# Mutations in a minibinder against a Streptomyces protease inhibitor I42 family protein

The target is a protease inhibitor I42 family protein from Streptomyces.

Target sequence: MKTKASKYLAIPLAWGLALGPASATSAAAAPATARPHLPSTPAAHHASAAKRTVLTNADDDRIVVVTAGDDIEVRLTGSRSQGLTYTWNVPQSGDSGVLRRTAARTTPTGGASAVFHAGKPGVIMIASVRTCRPDPGHVCPLVVVPWKVTAKVSRE

Starting minibinder sequence: NNELKRYAVRMVLIDEDGDIDTDMKTIEARSVEEVIEMSLEKAREDGFEILKILGIYENKGTYFLKLLVRRVEDPSGELYFNVFDIFPMN

The two are predicted to dock like this:
Amino acid sequence: MKTKASKYLAIPLAWGLALGPASATSAAAAPATARPHLPSTPAAHHASAAKRTVLTNADDDRIVVVTAGDDIEVRLTGSRSQGLTYTWNVPQSGDSGVLRRTAARTTPTGGASAVFHAGKPGVIMIASVRTCRPDPGHVCPLVVVPWKVTAKVSRE
Amino acid sequence: NNELKRYAVRMVLIDEDGDIDTDMKTIEARSVEEVIEMSLEKAREDGFEILKILGIYENKGTYFLKLLVRRVEDPSGELYFNVFDIFPMN
């Protein structure tokens, strides 16, 4: 019997072992300053409400800037045609410490959505991939279509 | 100077039924070429034999490595596509 439960075998010890440093990696702060966010808030008495930034299919390959405490929602629309469903994988964060996924949904027509909470400053990618699922008796082309954005999370 | 740079790497595995499995990691490497080599090794460490490199492409600064693989322990078994999307982050 073939099982697909761990197509990628348990995370191998050798992959990316010297990964991004756990130490507060310096200086994500420095890159944030290169991208002026409108200085709409005084640092000393900031009490603004958390924001939610919504991203869709059209935002592919963009850079988005949010503040720690904000949310990012991703809504990707799939499609269905002629017995084939073009399906998005639920969006993933490259680092759950910076962006933690708090909600996820899919639809029968290949859509996927997720909400991420920005927990701390950093630069990380959010990504999904669209592939084809055939109905019985249908054949999919090999299509692997990426969607990604770079999220820059600045200090509150 | 060969400084370490950050890359986000998404790994996609697609079986013959069209089912997918994905994972994503941020790693450090000195070049995209090094990340490509690490990705080939990752496929082998995951227990796959690489039958063919279907393509290595670049589009808008993102690199794609597409492999045809099968499980080493099941050489008459199912074939998979194993795709690595490599995004430089600096």

All structures and binding outcomes here are computed predictions, not experimental measurements.

## Trial 1: T22→V and K42→E

Introduced into the starting sequence, T22→V and K42→E produce a loss in predicted binding. Beforehand, binder T22 on strand 2 hydrogen-bonds to target N89 and Q92, while K42 on helix 1 lies against target W15. Valine removes the hydroxyl, and glutamate reverses the charge beside the indole. Either could be costly, but the mutant cannot be placed reliably enough to tell. The starting design remains the parent sequence.

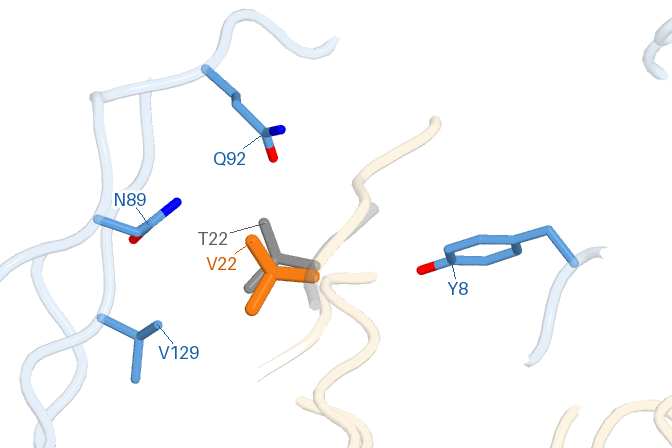
T22→V, with the old side chain in gray, the new one in orange, and target Y8, N89, Q92 and V129 in blue. Only one of the repeated predictions is pictured each time, with dashes for its possible hydrogen bonds; the text follows the consensus of the predictions, so the two can differ.

## Trial 2: A8→L and D15→E

Together, A8→L and D15→E amount to a predicted setback. Both sit on strand 1 of the parent sequence, where A8 touches target M125 and D15 forms salt bridges with target K4 and K7. Leucine may crowd the methionine, or glutamate's extra methylene may misplace the charge. With no trustworthy model of the new complex, both explanations stay open.

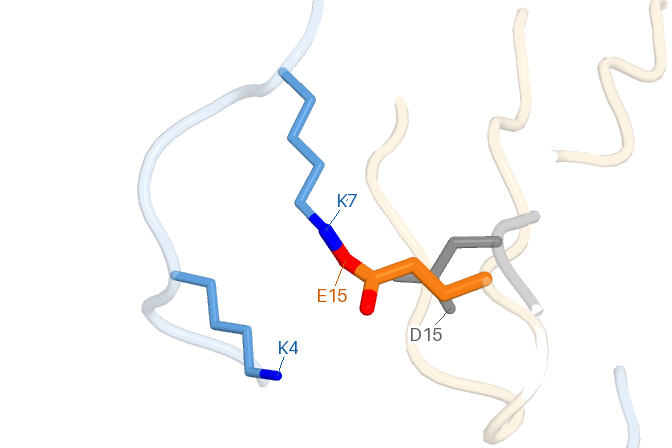
D15→E beside target K4 and K7.

## Trial 3: F48→T

After F48→T, the binder is expected to show about the same affinity as the parent sequence. F48, on strand 3, only grazes target K7, and threonine makes no persistent contact. The ring seems to contribute little, although the binder also docks differently, which complicates the comparison. The mutation is not kept.

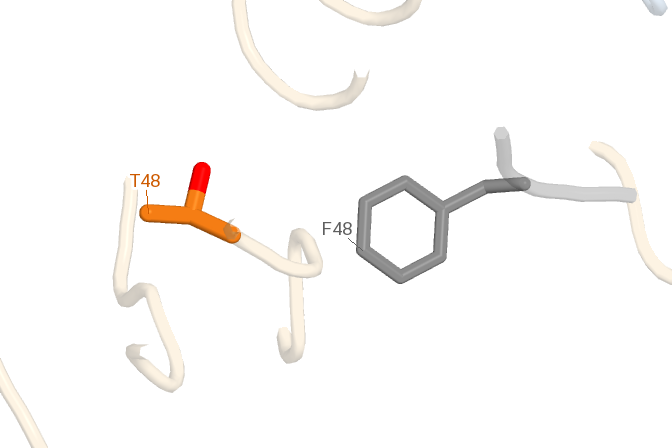
F48→T, with the old binder superimposed on the new pose and no target residue near enough to draw.

## Trial 4: T22→V

The predicted effect of T22→V alone is negative, and the parent sequence stays. Valine is nearly the shape of threonine, but its side chain cannot hydrogen-bond to target N89 and Q92, and again no convincing binding mode emerges. The hydroxyl probably matters in this background. This mutation could explain trial 1, though it does not show that K42→E is harmless.

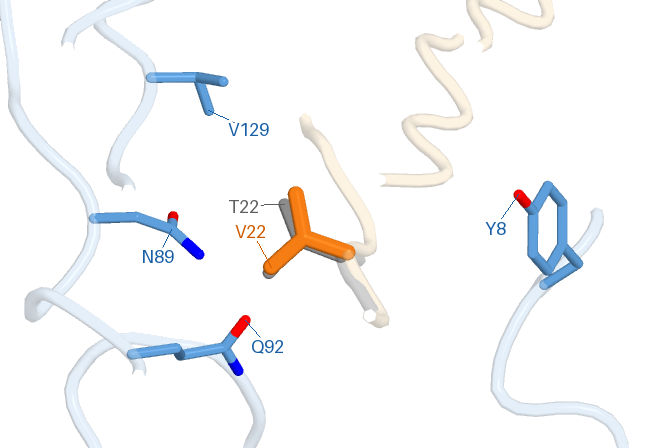
T22→V among target Y8, N89, Q92 and V129.

## Trial 5: I20→V

For I20→V, the predicted outcome is a gain of affinity. On strand 2, isoleucine rests against target N89 and T131; valine, a carbon smaller, keeps only T131. The binder also gives up D19's salt bridge to target K4 and N82's hydrogen bond to target Y8, so the contacts do not explain the gain. A compact β-branched residue may simply fit more easily. V20 enters the parent sequence.

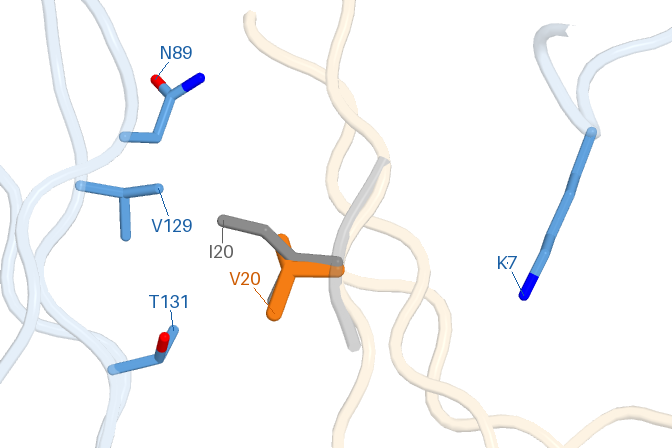
I20→V with target K7, N89, V129 and T131.

## Trial 6: D85→L

Placed in the new parent sequence, D85→L strengthens modelled binding. The aspartate on strand 5 only brushes target P146, whereas leucine packs against both V144 and P146. A hydrocarbon plausibly suits this nonpolar patch better than a carboxylate, which is costly to strip of water.

Elsewhere, binder D21 and N82 gain hydrogen bonds to target Y8, while M11 loses its backbone bond to that tyrosine and T22 its bond to target N89. L85 is carried forward with V20.

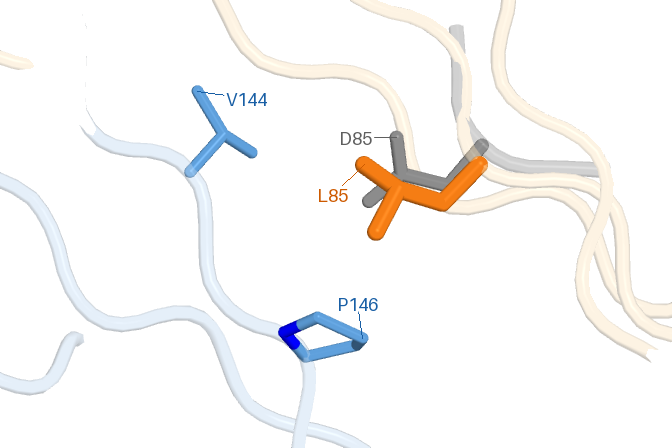
D85→L next to target V144 and P146.

## Trial 7: V20→L

V20→L comes out as a setback in the prediction. Leucine keeps the contact with target T131 and reaches N89, which also gains a hydrogen bond from binder R10. Added contacts evidently need not help. Since valine outperforms both isoleucine and leucine, the simplest inference is that this site prefers the smaller side chain. V20 stays.

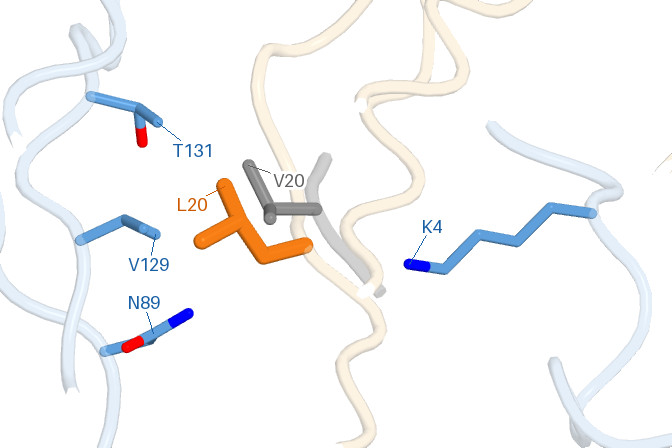
V20→L with target K4, N89, V129 and T131.

## Trial 8: L13→D and T22→F

With L13→D and T22→F, the binder is expected to show a large loss of affinity relative to the parent sequence. L13, on strand 1, lies against target K7 and Y8 and makes a backbone hydrogen bond to Y8; aspartate instead engages target M1 and the K2 backbone. F22 retains threonine's packing against target N89 and adds a backbone bond to Q92.

The binder shifts, and its V9 and M11 lose target W15. Putting a charge at a nonpolar contact may displace the target's N-terminal segment, but the bulky phenylalanine could also be responsible.

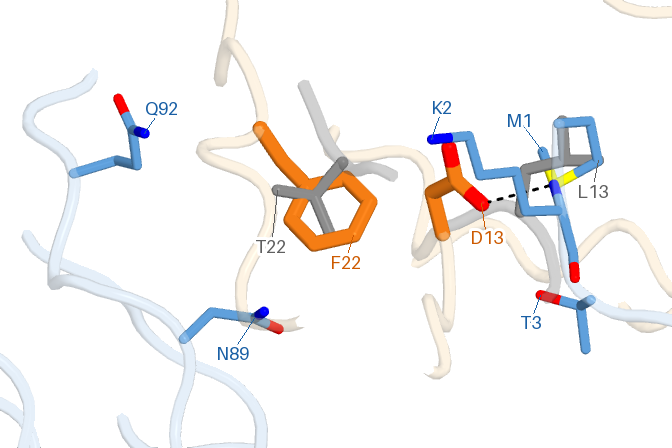
L13→D and T22→F, with the old binder superimposed on the new pose, near target M1, K2, T3, N89 and Q92.

## Trial 9: L13→Q and L85→W

The computed effect of L13→Q with L85→W is strongly negative. In the parent sequence, L13 meets target K7 and Y8, and L85 meets target V144 and P146; the mutant has no dependable docking arrangement. Glutamine may be too polar, or tryptophan too large. Both replacements of L13 so far accompany large losses, but neither is tested alone.

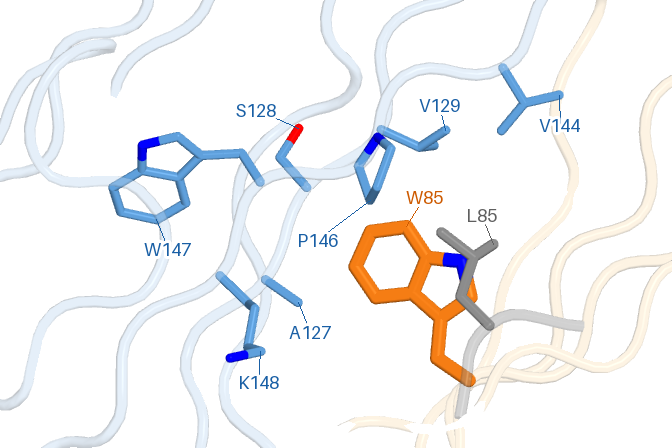
L85→W amid target residues including V129, V144, P146 and W147.

## Trial 10: K25→I

For K25→I, the prediction is a loss of affinity. The lysine on strand 2 lies along target W15, which isoleucine scarcely reaches. Binder V9 and M11 also lose their contacts with that tryptophan. Lysine's long, flexible chain probably covers the indole better than a short, branched one, so greater hydrophobicity is no guarantee of better packing.

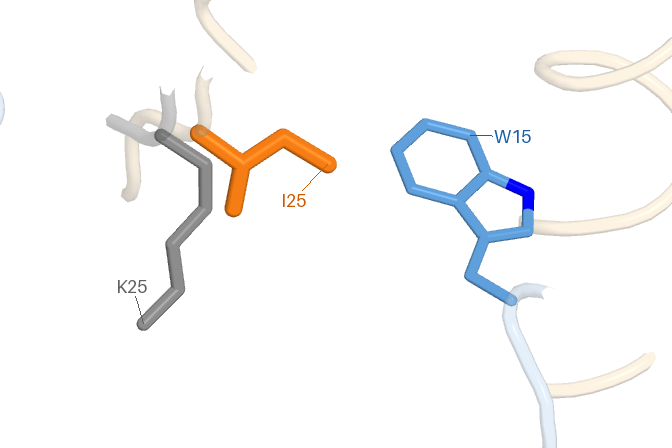
K25→I beside target W15.

## Trial 11: A8→S

Introduced into the parent sequence, A8→S produces no net change in predicted binding. Serine touches target M125 as alanine does. Binder R10 trades packing on target Q92 for contacts with A127 and S128, and binder F87 loses target P146. Position 8 appears to tolerate a small polar group without profiting from it, and alanine is retained.

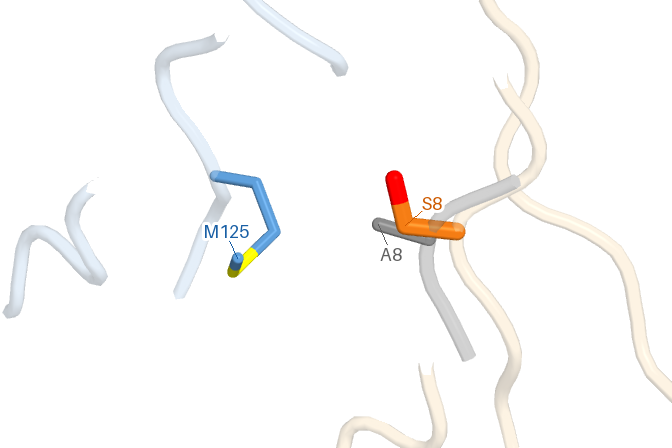
A8→S beside target M125.

## Trial 12: D21→V

D21→V is, in sum, a neutral change in modelled binding. The aspartate on strand 2 hydrogen-bonds to target S6 and the backbone of K7 and Y8, while valine has no lasting contact. Binder V12 also loses its backbone bond to target Y8, and binder F84 gains target W15 as M11 loses it. Perhaps the aspartate's bonds only just repay its desolvation. The parent sequence is unchanged.

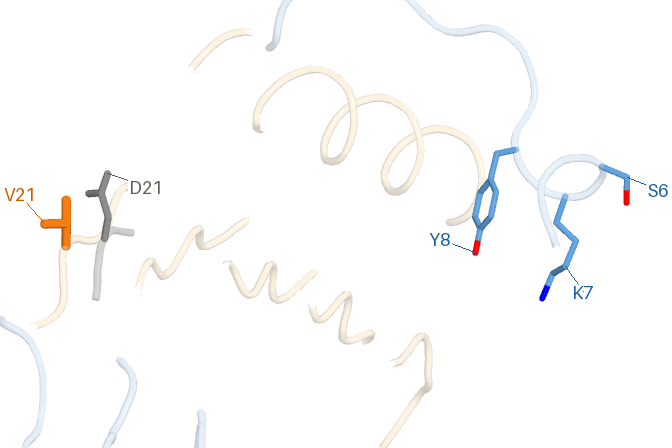
D21→V with target S6, K7 and Y8.

## Trial 13: K66→E and R71→K

After K66→E and R71→K, expected affinity falls below that of the parent sequence. Both are on strand 4. Position 66 has no stable target contact before or after, and R71's glancing contact with target K7 disappears with lysine.

The clearer losses lie elsewhere: binder D15, K25 and L85 part from target K7, W15 and V144, respectively. The effect looks indirect, and the local contacts do not identify which mutation causes it.

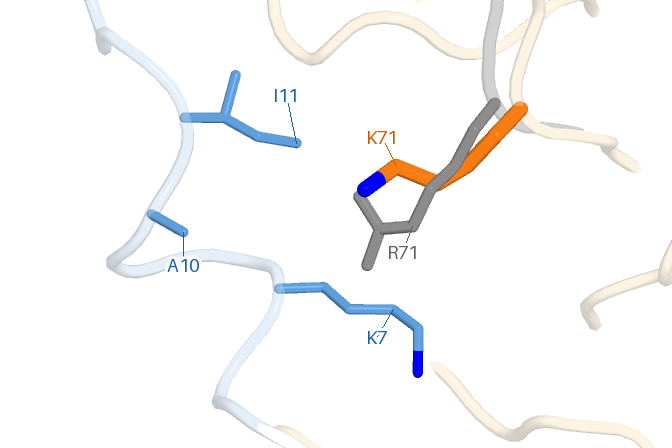
R71→K near target K7, A10 and I11.

## Trial 14: D21→H

The effect of D21→H on predicted binding is negative. Like valine, histidine gives up the contacts with target S6, K7 and Y8, but this time the binder also moves on the target. Because valine sheds the same hydrogen bonds without penalty, their loss is an insufficient explanation. More likely the larger imidazole is hard to accommodate.

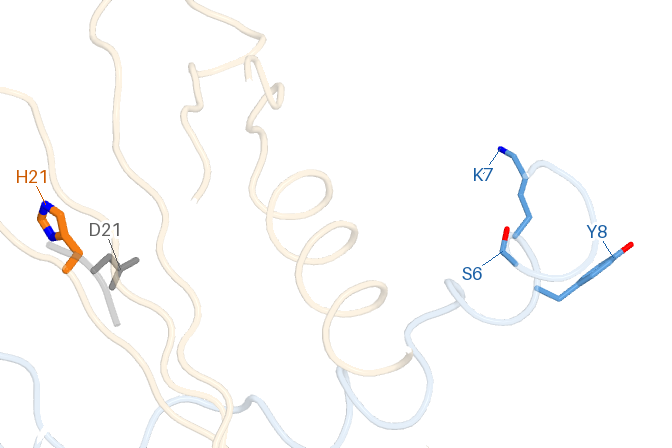
D21→H with target S6, K7 and Y8.

## Trial 15: R10→M and D21→G

For R10→M with D21→G, the predicted outcome is a large gain of affinity. On strand 1, arginine hydrogen-bonds to target Q92 and packs against Q92 and A127. Methionine forgoes the bond but extends the packing to S128 and V129. Glycine at 21 only skims target K7 and Y8.

Binder T22 gains a hydrogen bond to target Q92, and binder M38 and F84 close against target W15, although L13 loses its backbone bond to target Y8 and L85 loses target P146. Methionine may suit the largely nonpolar strand surface, and glycine may make room for the target's N-terminal segment, but their contributions cannot be separated. Both are kept.

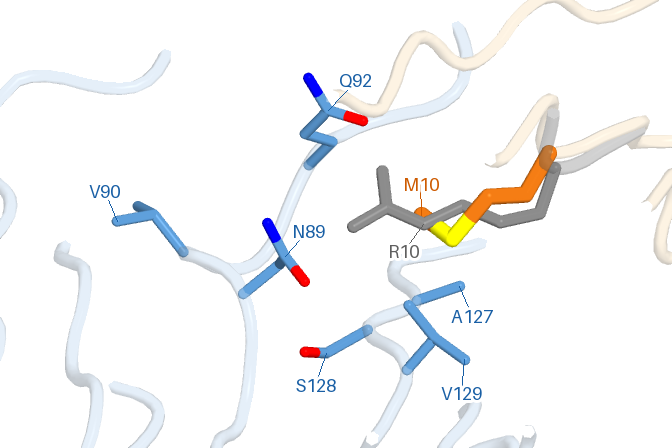
R10→M among target N89, V90, Q92, A127, S128 and V129.

## What this target wants from a binder

The best design carries R10→M, I20→V, D21→G and D85→L. It is predicted to bind far better than the start, with a confidently modelled interface.

Final sequence: NNELKRYAVMMVLIDEDGDVGTDMKTIEARSVEEVIEMSLEKAREDGFEILKILGIYENKGTYFLKLLVRRVEDPSGELYFNVFLIFPMN

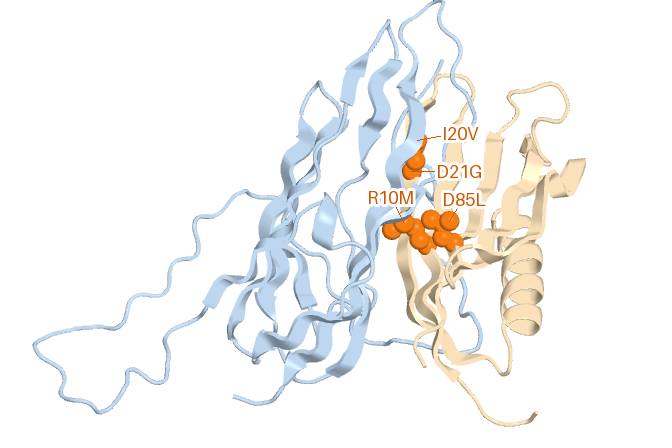
The whole final complex, with the target pale blue, the binder pale orange, and side chains that differ from the start as orange spheres.

The predictions favor a largely nonpolar sheet face against the target's strands. Binder M10, V12 and L85 gather around target V129, with L85 also reaching V144, while A8, M24, F87 and M89 cover target M125. Leucine at 85 and the compact valine at 20 each help as single mutations; methionine at 10 and glycine at 21 are supported only as a pair.

The target's N-terminal aromatics provide another anchor. Binder M11 and L13 meet Y8, and binder V9, M11, I27, M38, K42 and F84 surround W15. Polar contacts complete the interface: binder T22 hydrogen-bonds to target Q92, and the binder's acidic D15, D17 and D19 face target K4, K7 and R133.

The predictions disfavor removing the hydroxyl at 22, enlarging V20, and placing histidine at 21 or isoleucine at 25. Polar replacements for L13, bulky residues at 8, 22 or 85, and charge reversals at 42 or 66 also warrant caution, although that evidence comes only from paired mutations.